User: A lone cysteine sits among the aromatic side chains of this site on a bacterial transposase IS200-like domain-containing protein. How does my nanobody meet it?

Target: MPRPLHISYKNAFYHITSRGHRKEKIFYDDKDKKTFIQKLDEAFRKYDITCYAYCLMDNHYHLFIKTAKPNISLVLHYLNTSYANWFCTRYQL

Starting nanobody: QVQLQESGGGLVQAGGSLRLSCAASGNTDDILATGWYRQAPGKERELVAGILILGITNYADSVKGRFTISRDNAKNTVYLQMNSLKPEDTAVYYCAVSDYLDARTEEDYDYWGQGTQVTVSS

Predicted starting complex, target first:
Amino acid sequence: MPRPLHISYKNAFYHITSRGHRKEKIFYDDKDKKTFIQKLDEAFRKYDITCYAYCLMDNHYHLFIKTAKPNISLVLHYLNTSYANWFCTRYQL
Amino acid sequence: QVQLQESGGGLVQAGGSLRLSCAASGNTDDILATGWYRQAPGKERELVAGILILGITNYADSVKGRFTISRDNAKNTVYLQMNSLKPEDTAVYYCAVSDYLDARTEEDYDYWGQGTQVTVSS
């Protein structure tokens, strides 16, 4: 019996959406948003991501990206960890 | 405070190429967008090309396919490769940077270079 495959596509397009737990803000000011964009840039370079568009709202964001390698989970993990560490440090959590 | 230094301008024959450089120094960590603008005598300054920190680019219709904007983060430098130059490309070229999340107009660019002359002879 063949197992279902988890297919990771080369050159895949993703519309990534994320929001704060229970509508909490993830960006309180422009510095938070600017820092997030800088961390996006780091992640996209590290993992060879092409960005076509982004939108940052106070409690969620949208990204429209293309991966060269089947690495979307690694990219999101890197980004989320990096921003969460910075956010917790800034707000002493 | 960001300082911008343009270079690479000059005199070139129609059909030729030039590469402009915009080197940034100072507090460059907050730069979210870089644009190349140009102003010909008696004309309003216009956007030629732009590049956002995440690598998203845009071009004026008059230069699409001929000009390419690129960024070298290690050198804090943005380039404008200008190919297939025409006499109507003659202008002073300015680089400008913005720290706005959504820089869309000339007014959103806070720091400007002194300009470099590009002259395309027929």
């Amino acid at each position: 019996m063949p197992r279902p495959l988890h297919i990771s596509y080369k050159n895949a397009f993703y519309h990534i959406t994320s929001r704060g737990h229970r509508k909490e803000k993830i960006f309180y000011d422009d510095k938070d948003k600017k820092t997030f964009i800088q961390k996006l840039d780091e992640a996209f370079r590290k993992y060879d991501i092409t960005c076509y568009a982004y939108c940052l709202m106070d409690n969620h964001y949208h990204l429209f990206i293309k991966t060269a390698k089947p690495n979307i989970s690694l990219v999101l993990h890197y980004l989320n960890t990096s921003y969460a560490n910075w956010f917790c440090t800034r707000y002493q959590l | 405070q960001v300082q911008l230094q343009e270079s690479g301008g000059g005199l070139v024959q129609a059909g030729g190429s030039l590469r402009l450089s915009c080197a940034a120094s100072g507090n460059t960590d907050d730069i979210l967008a870089t644009g190349w603008y140009r102003q010909a005598p008696g004309k309003e300054r216009e956007l030629v090309a732009g590049i956002l920190i995440l690598g998203i680019t845009n071009y004026a219709d008059s230069v699409k396919g001929r000009f390419t904007i690129s960024r070298d983060n290690a050198k804090n430098t943005v380039y404008l490769q200008m190919n297939s130059l025409k006499p109507e490309d003659t202008a002073v070229y300015y680089c400008a940077v913005s720290d706005y999340l959504d820089a869309r107009t000339e007014e959103d660019y806070d720091y400007w270079g002194q300009g470099t002359q590009v002259t395309v002879s027929s």

Reply: Nothing here is assayed; all structures and effects on binding are a model's predictions. Numbering runs sequentially along each chain, not by an antibody scheme.

That cysteine, target C51, lies in a strand with Y52, A53 and Y54, beside helical residues from D30 to R45. The binder's CDR2 spans both surfaces, while CDR1 and CDR3 mainly meet the helical side.

User: Binder D29 in CDR1 makes a backbone hydrogen bond to target Q38, and D110 in CDR3 has no steady contact. Could D29->S with D110->N weaken the interaction?

Reply: Unlikely; they are predicted to strengthen it, and both carry forward. S29 keeps the bond, though binder L101 loses its backbone hydrogen bond to target Y54. Shedding two negative charges may help, but neither substitution can be credited alone.

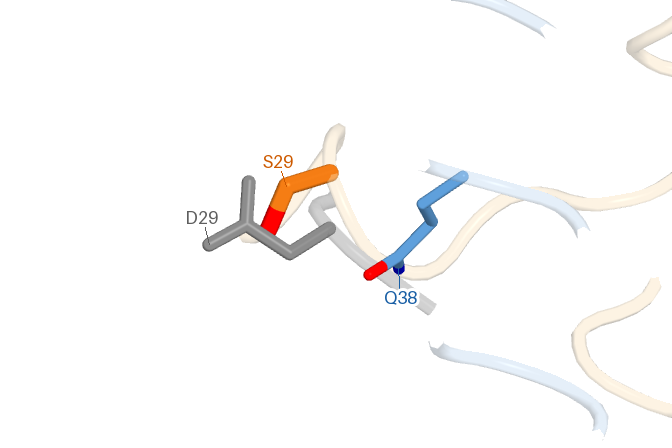
D29->S beside target Q38, with the old side chain gray, the new one orange and target residues blue. In every panel, a dashed line is a polar contact in that particular model; some don't hold up in repeat predictions, and the text doesn't count them.

User: Binder I53 in CDR2 rests against target D41. Would I regret ordering I53->N?

Reply: Probably; predicted binding gets worse. N53 still touches D41, and binder N73 gains a hydrogen bond to it, but binder R71 sits near the like-charged target R45. The position seems to prefer a nonpolar side chain.

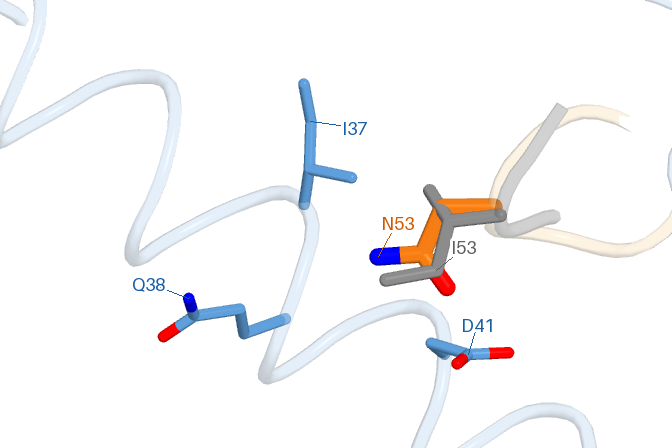
I53->N with target I37, Q38 and D41.

User: Binder L54 nestles among target I37, L40, D41, F44, C51 and Y54, and D99 in CDR3 has a backbone hydrogen bond to target K34. Does L54->D with D99->Y make a better binder?

Reply: No, a far worse one in prediction, with no reliable placement on the target. Burying a carboxylate in a largely hydrophobic pocket is a plausible cause, though D99->Y may contribute.

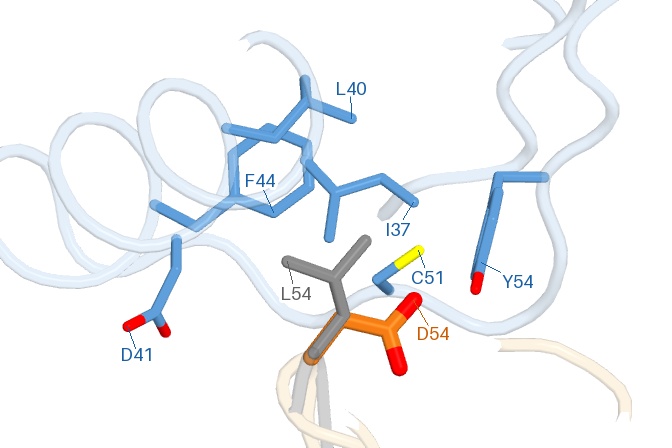
L54->D laid onto the earlier pose, with target I37, L40, D41, F44, C51 and Y54.

User: Binder L52 in CDR2 only grazes target Y54. Is the L52->W variant stronger than the best design so far?

Reply: No, it is modelled as about equivalent, so leucine stays. W52 makes no lasting contact. Binder I53 gains target I37 and Q38, and L54 a backbone hydrogen bond to D41, while I56 loses A53, shifts that may offset one another.

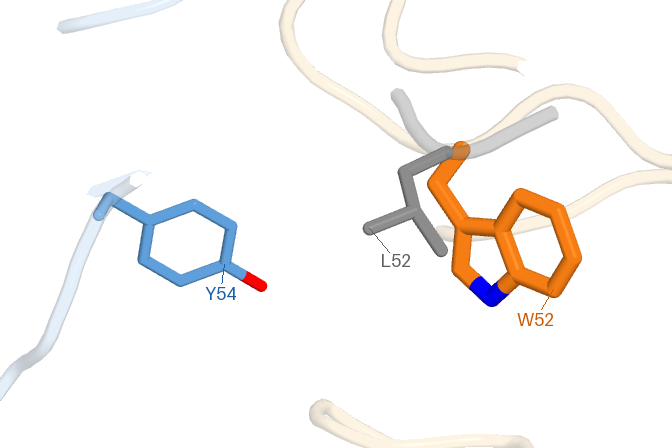
L52->W with target Y54.

User: Back at binder I53, which leans on target D41, could I53->D weaken the interaction?

Reply: Yes, it is predicted to weaken it greatly, and no convincing complex forms. Aspartate would put one negative charge beside another, so repulsion probably compounds the loss of nonpolar contact.

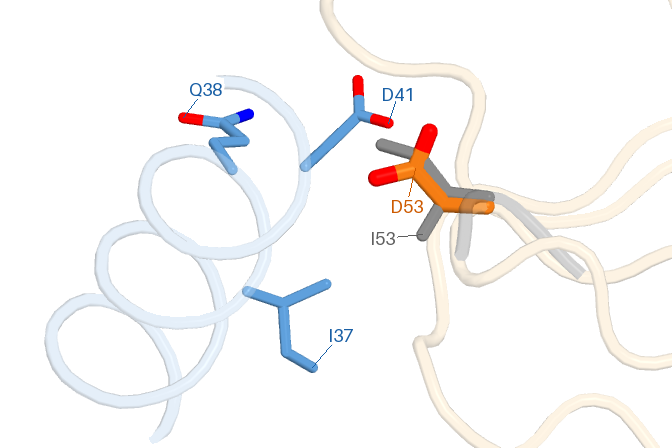
I53->D laid onto the earlier pose, with target I37, Q38 and D41.

User: The binder's own D30, in CDR1, has no stable contact with the target. Is D30->Y something I'd regret ordering?

Reply: Probably; computed binding gets worse. Tyrosine finds no steady partner either, so the contacts don't explain the loss.

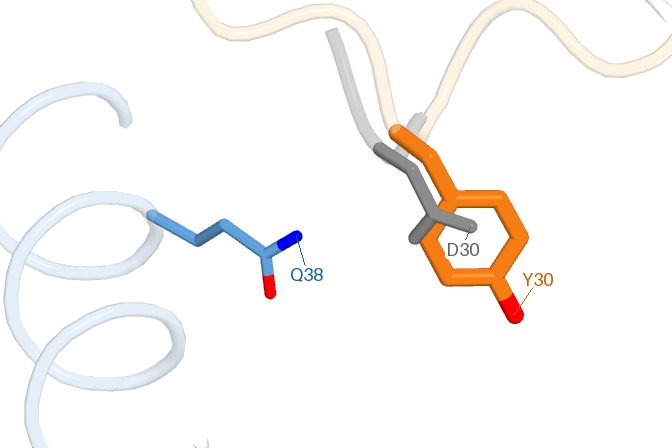
Binder D30->Y with target Q38.

User: Binder L54 occupies the pocket between the target's helix and strand. Does L54->Y alone make a better binder?

Reply: No, it is predicted to make a far worse one, without a trustworthy bound arrangement. The ring and its hydroxyl are probably too bulky for a space that suits leucine.

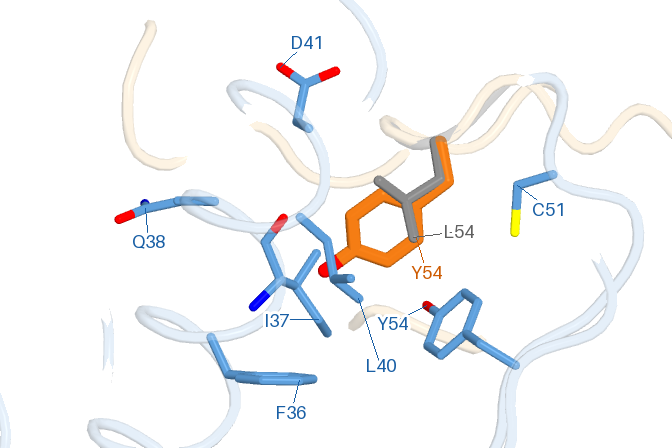
Binder L54->Y laid onto the earlier pose, with target F36, I37, Q38, L40, D41, C51 and Y54.

User: Binder L54 sits in that pocket, and L101 in CDR3 lies against target D30, K33 and K34. Is the variant with L54->V and L101->M stronger than the best design so far?

Reply: No, it is expected to be weaker. V54 loses target I37 but keeps the other pocket contacts. M101 trades target D30 for I37 and makes a backbone hydrogen bond to target Y54, while binder R71 nears target R45. The shorter valine may underfill the pocket, but the two effects can't be separated.

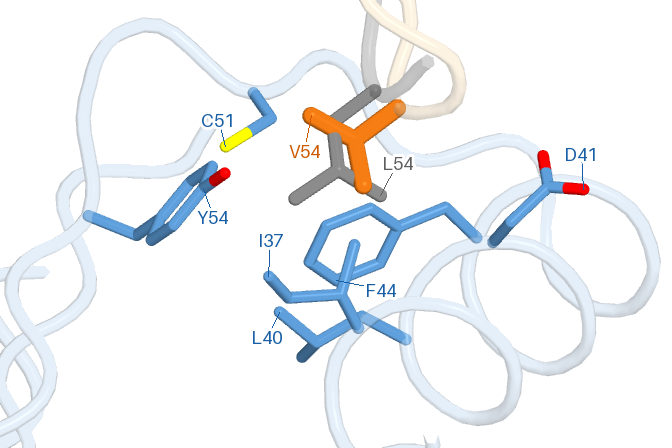
L54->V with target I37, L40, D41, F44, C51 and Y54.

User: Binder D30 still lacks a steady partner. Could D30->N weaken the interaction?

Reply: Unlikely; predicted binding stays similar, and aspartate is retained. N30 just brushes target Q38, suggesting that the charge here matters little.

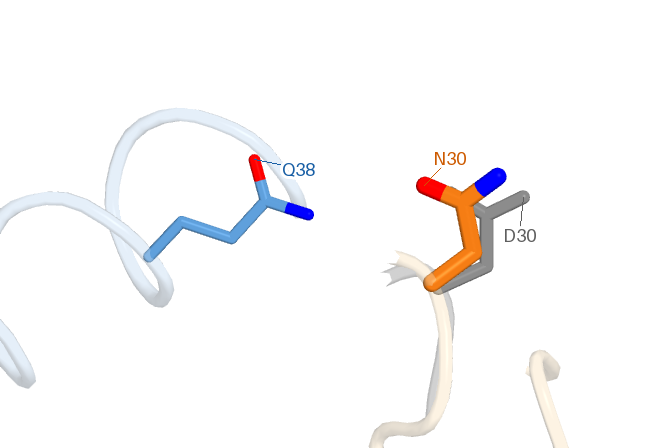
Binder D30->N with target Q38.

User: Given binder L52's faint contact with target Y54, would I regret ordering L52->Y?

Reply: Not really; modelled binding is essentially unchanged, and leucine stays. The new tyrosine has no steady contact. Binder I53 gains target I37, L54 gains a backbone hydrogen bond to D41, and I56 loses A53. Like tryptophan, it is probably tolerated because the position is peripheral.

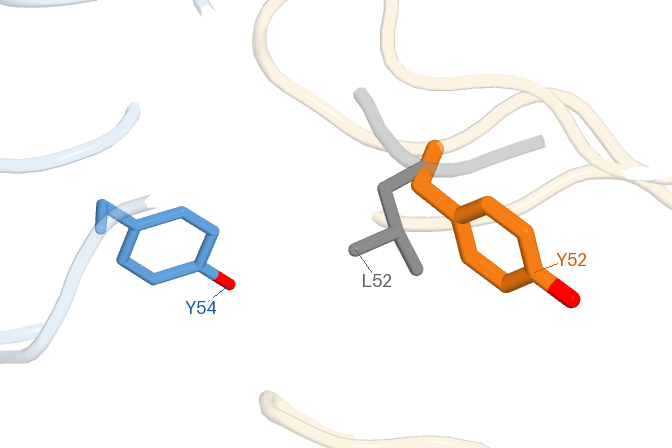
Binder L52->Y with target Y54.

User: Binder D99 meets target K34 through a backbone hydrogen bond. Does D99->W make a better binder?

Reply: No, a worse one by prediction. W99 keeps that bond, but binder L101 loses touch with target D30. A small acidic side chain may suit the neighboring lysine better than a large ring does.

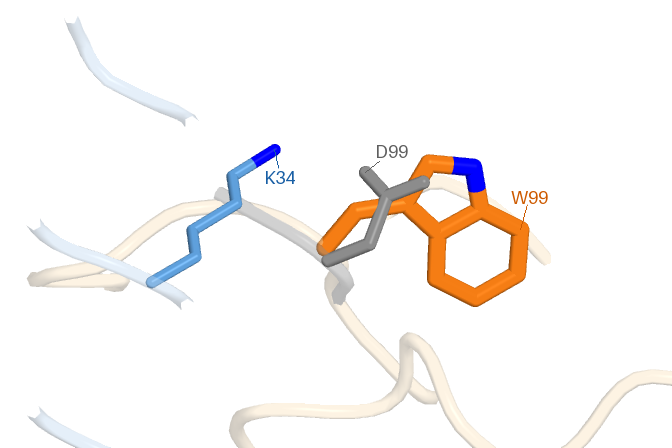
D99->W with target K34.

User: Binder L32 in CDR1 lies against target K34. Is the L32->E variant stronger than the best design so far?

Reply: No, it is predicted to be far weaker, with no dependable docking. Glutamate beside lysine looks attractive, but lysine also has a long hydrocarbon stem, and nonpolar contact is probably what this spot needs.

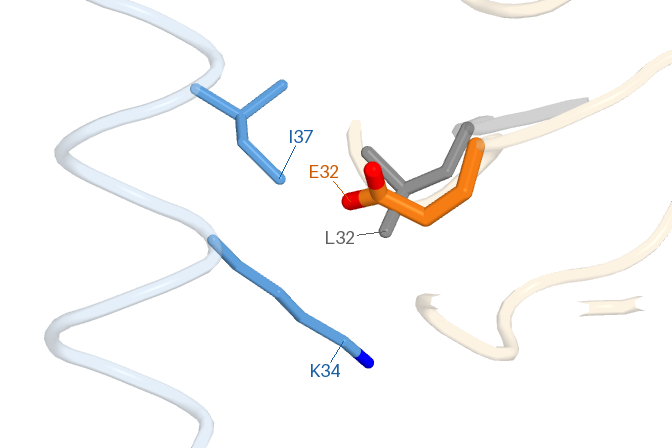
L32->E with target K34 and I37.

User: At that same contact between binder L32 and target K34, could L32->F weaken the interaction?

Reply: Unlikely; it is expected to strengthen it, and the substitution carries forward. F32 keeps K34 and also reaches target I37 and Q38, while binder L101 exchanges target D30 for I37. The broad ring likely covers more of the helix without adding charge.

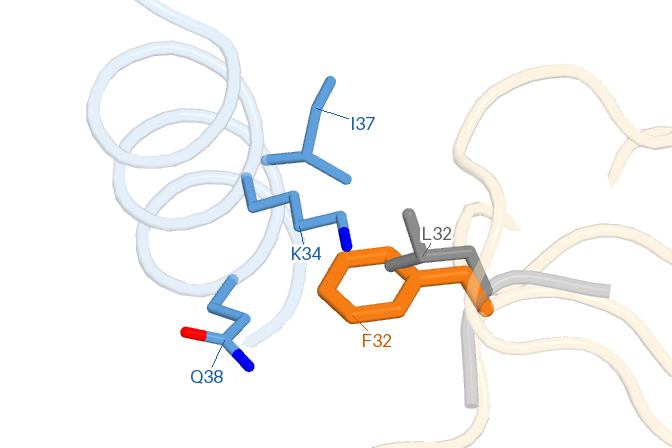
L32->F with target K34, I37 and Q38.

User: In CDR2, binder L54 fills the pocket and I56 lies along target C51, Y52, A53 and Y54. Would I regret ordering L54->D with I56->F?

Reply: Probably; predicted binding gets far worse, and the complex is too uncertain to read contacts from. Both variants containing L54->D fare badly, which points to the buried charge, but the effect of I56->F alone is unknown.

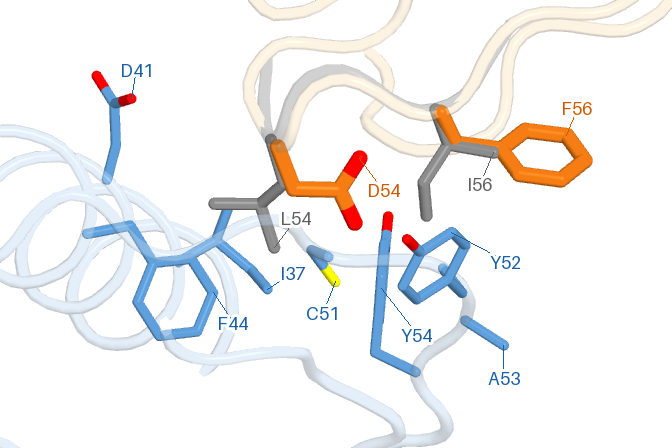
L54->D and I56->F laid onto the earlier pose, with target I37, D41, F44, C51, Y52, A53 and Y54.

User: Binder L101 now touches target K33, K34 and I37, with a backbone hydrogen bond to target Y54. Does L101->Y make a better binder?

Reply: Yes, it is predicted to, and it is kept. Y101 lacks the bond to Y54, but retains the other three contacts, adds target D30 and hydrogen bonds to K33. A ring with a polar tip plausibly suits lysines, with their greasy stems and charged ends.

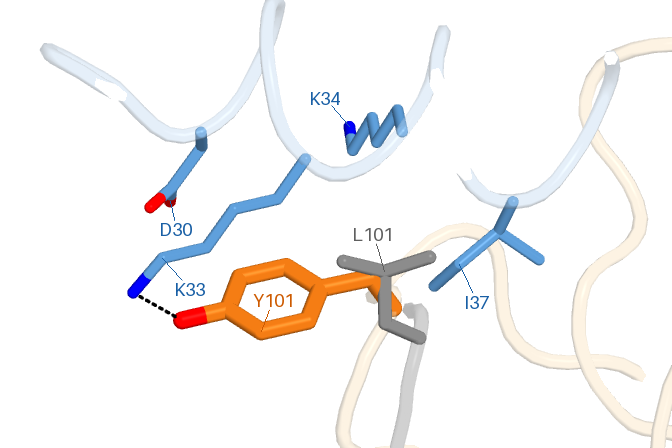
L101->Y with target D30, K33, K34 and I37.

User: Binder I53 touches target D41, and I56 covers the strand from C51 to Y54. Is the variant with I53->V and I56->M stronger than the best design so far?

Reply: No, it is computed to be about equivalent, so both isoleucines stay. V53 only skims target I37 and D41, and M56 keeps the strand contacts except A53. Preserving nonpolar character probably makes the pair tolerable.

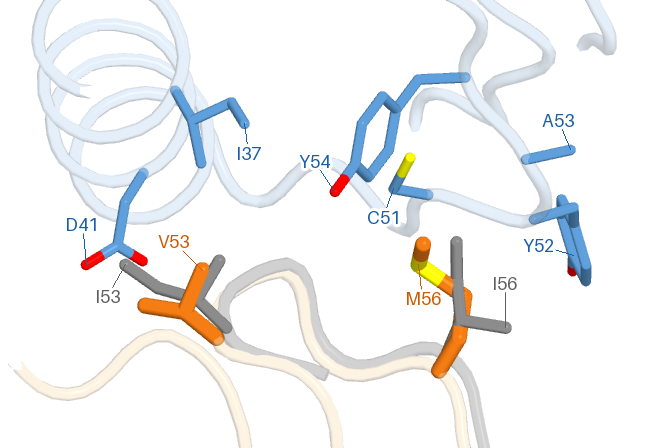
I53->V and I56->M with target I37, D41, C51, Y52, A53 and Y54.

User: Which design is best overall, and what does this target want?

Reply: The best carries D29->S, L32->F, L101->Y and D110->N. It is predicted to bind far better than the start, with moderate confidence in the modelled interface.

Final nanobody: QVQLQESGGGLVQAGGSLRLSCAASGNTSDIFATGWYRQAPGKERELVAGILILGITNYADSVKGRFTISRDNAKNTVYLQMNSLKPEDTAVYYCAVSDYYDARTEEDYNYWGQGTQVTVSS

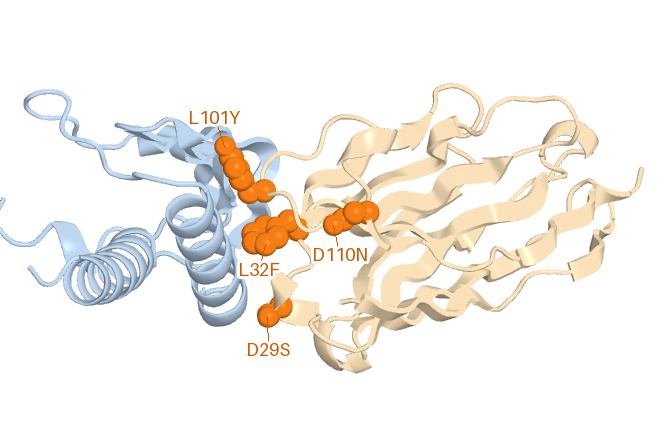
The final complex, with the target pale blue, the binder pale orange and side chains that differ from the start as orange spheres.

The predictions favor a nonpolar CDR2: leucine at binder position 54 in the pocket by target F44 and C51, flanked by medium-sized hydrophobic residues at 53, against D41, and 56, along the strand. On the helix, they favor phenylalanine at binder 32, over target K34, I37 and Q38, and tyrosine at 101, bonding to K33. Binder S29 and D99 add backbone hydrogen bonds to target Q38 and K34, while position 52 tolerates aromatics without gain.

They argue against acidic side chains at binder 32, 53 and probably 54, asparagine at 53, tyrosine at 30 or 54, and tryptophan at 99. Although the helix carries many charges, the predictions mostly reward well-fitted nonpolar and aromatic contact.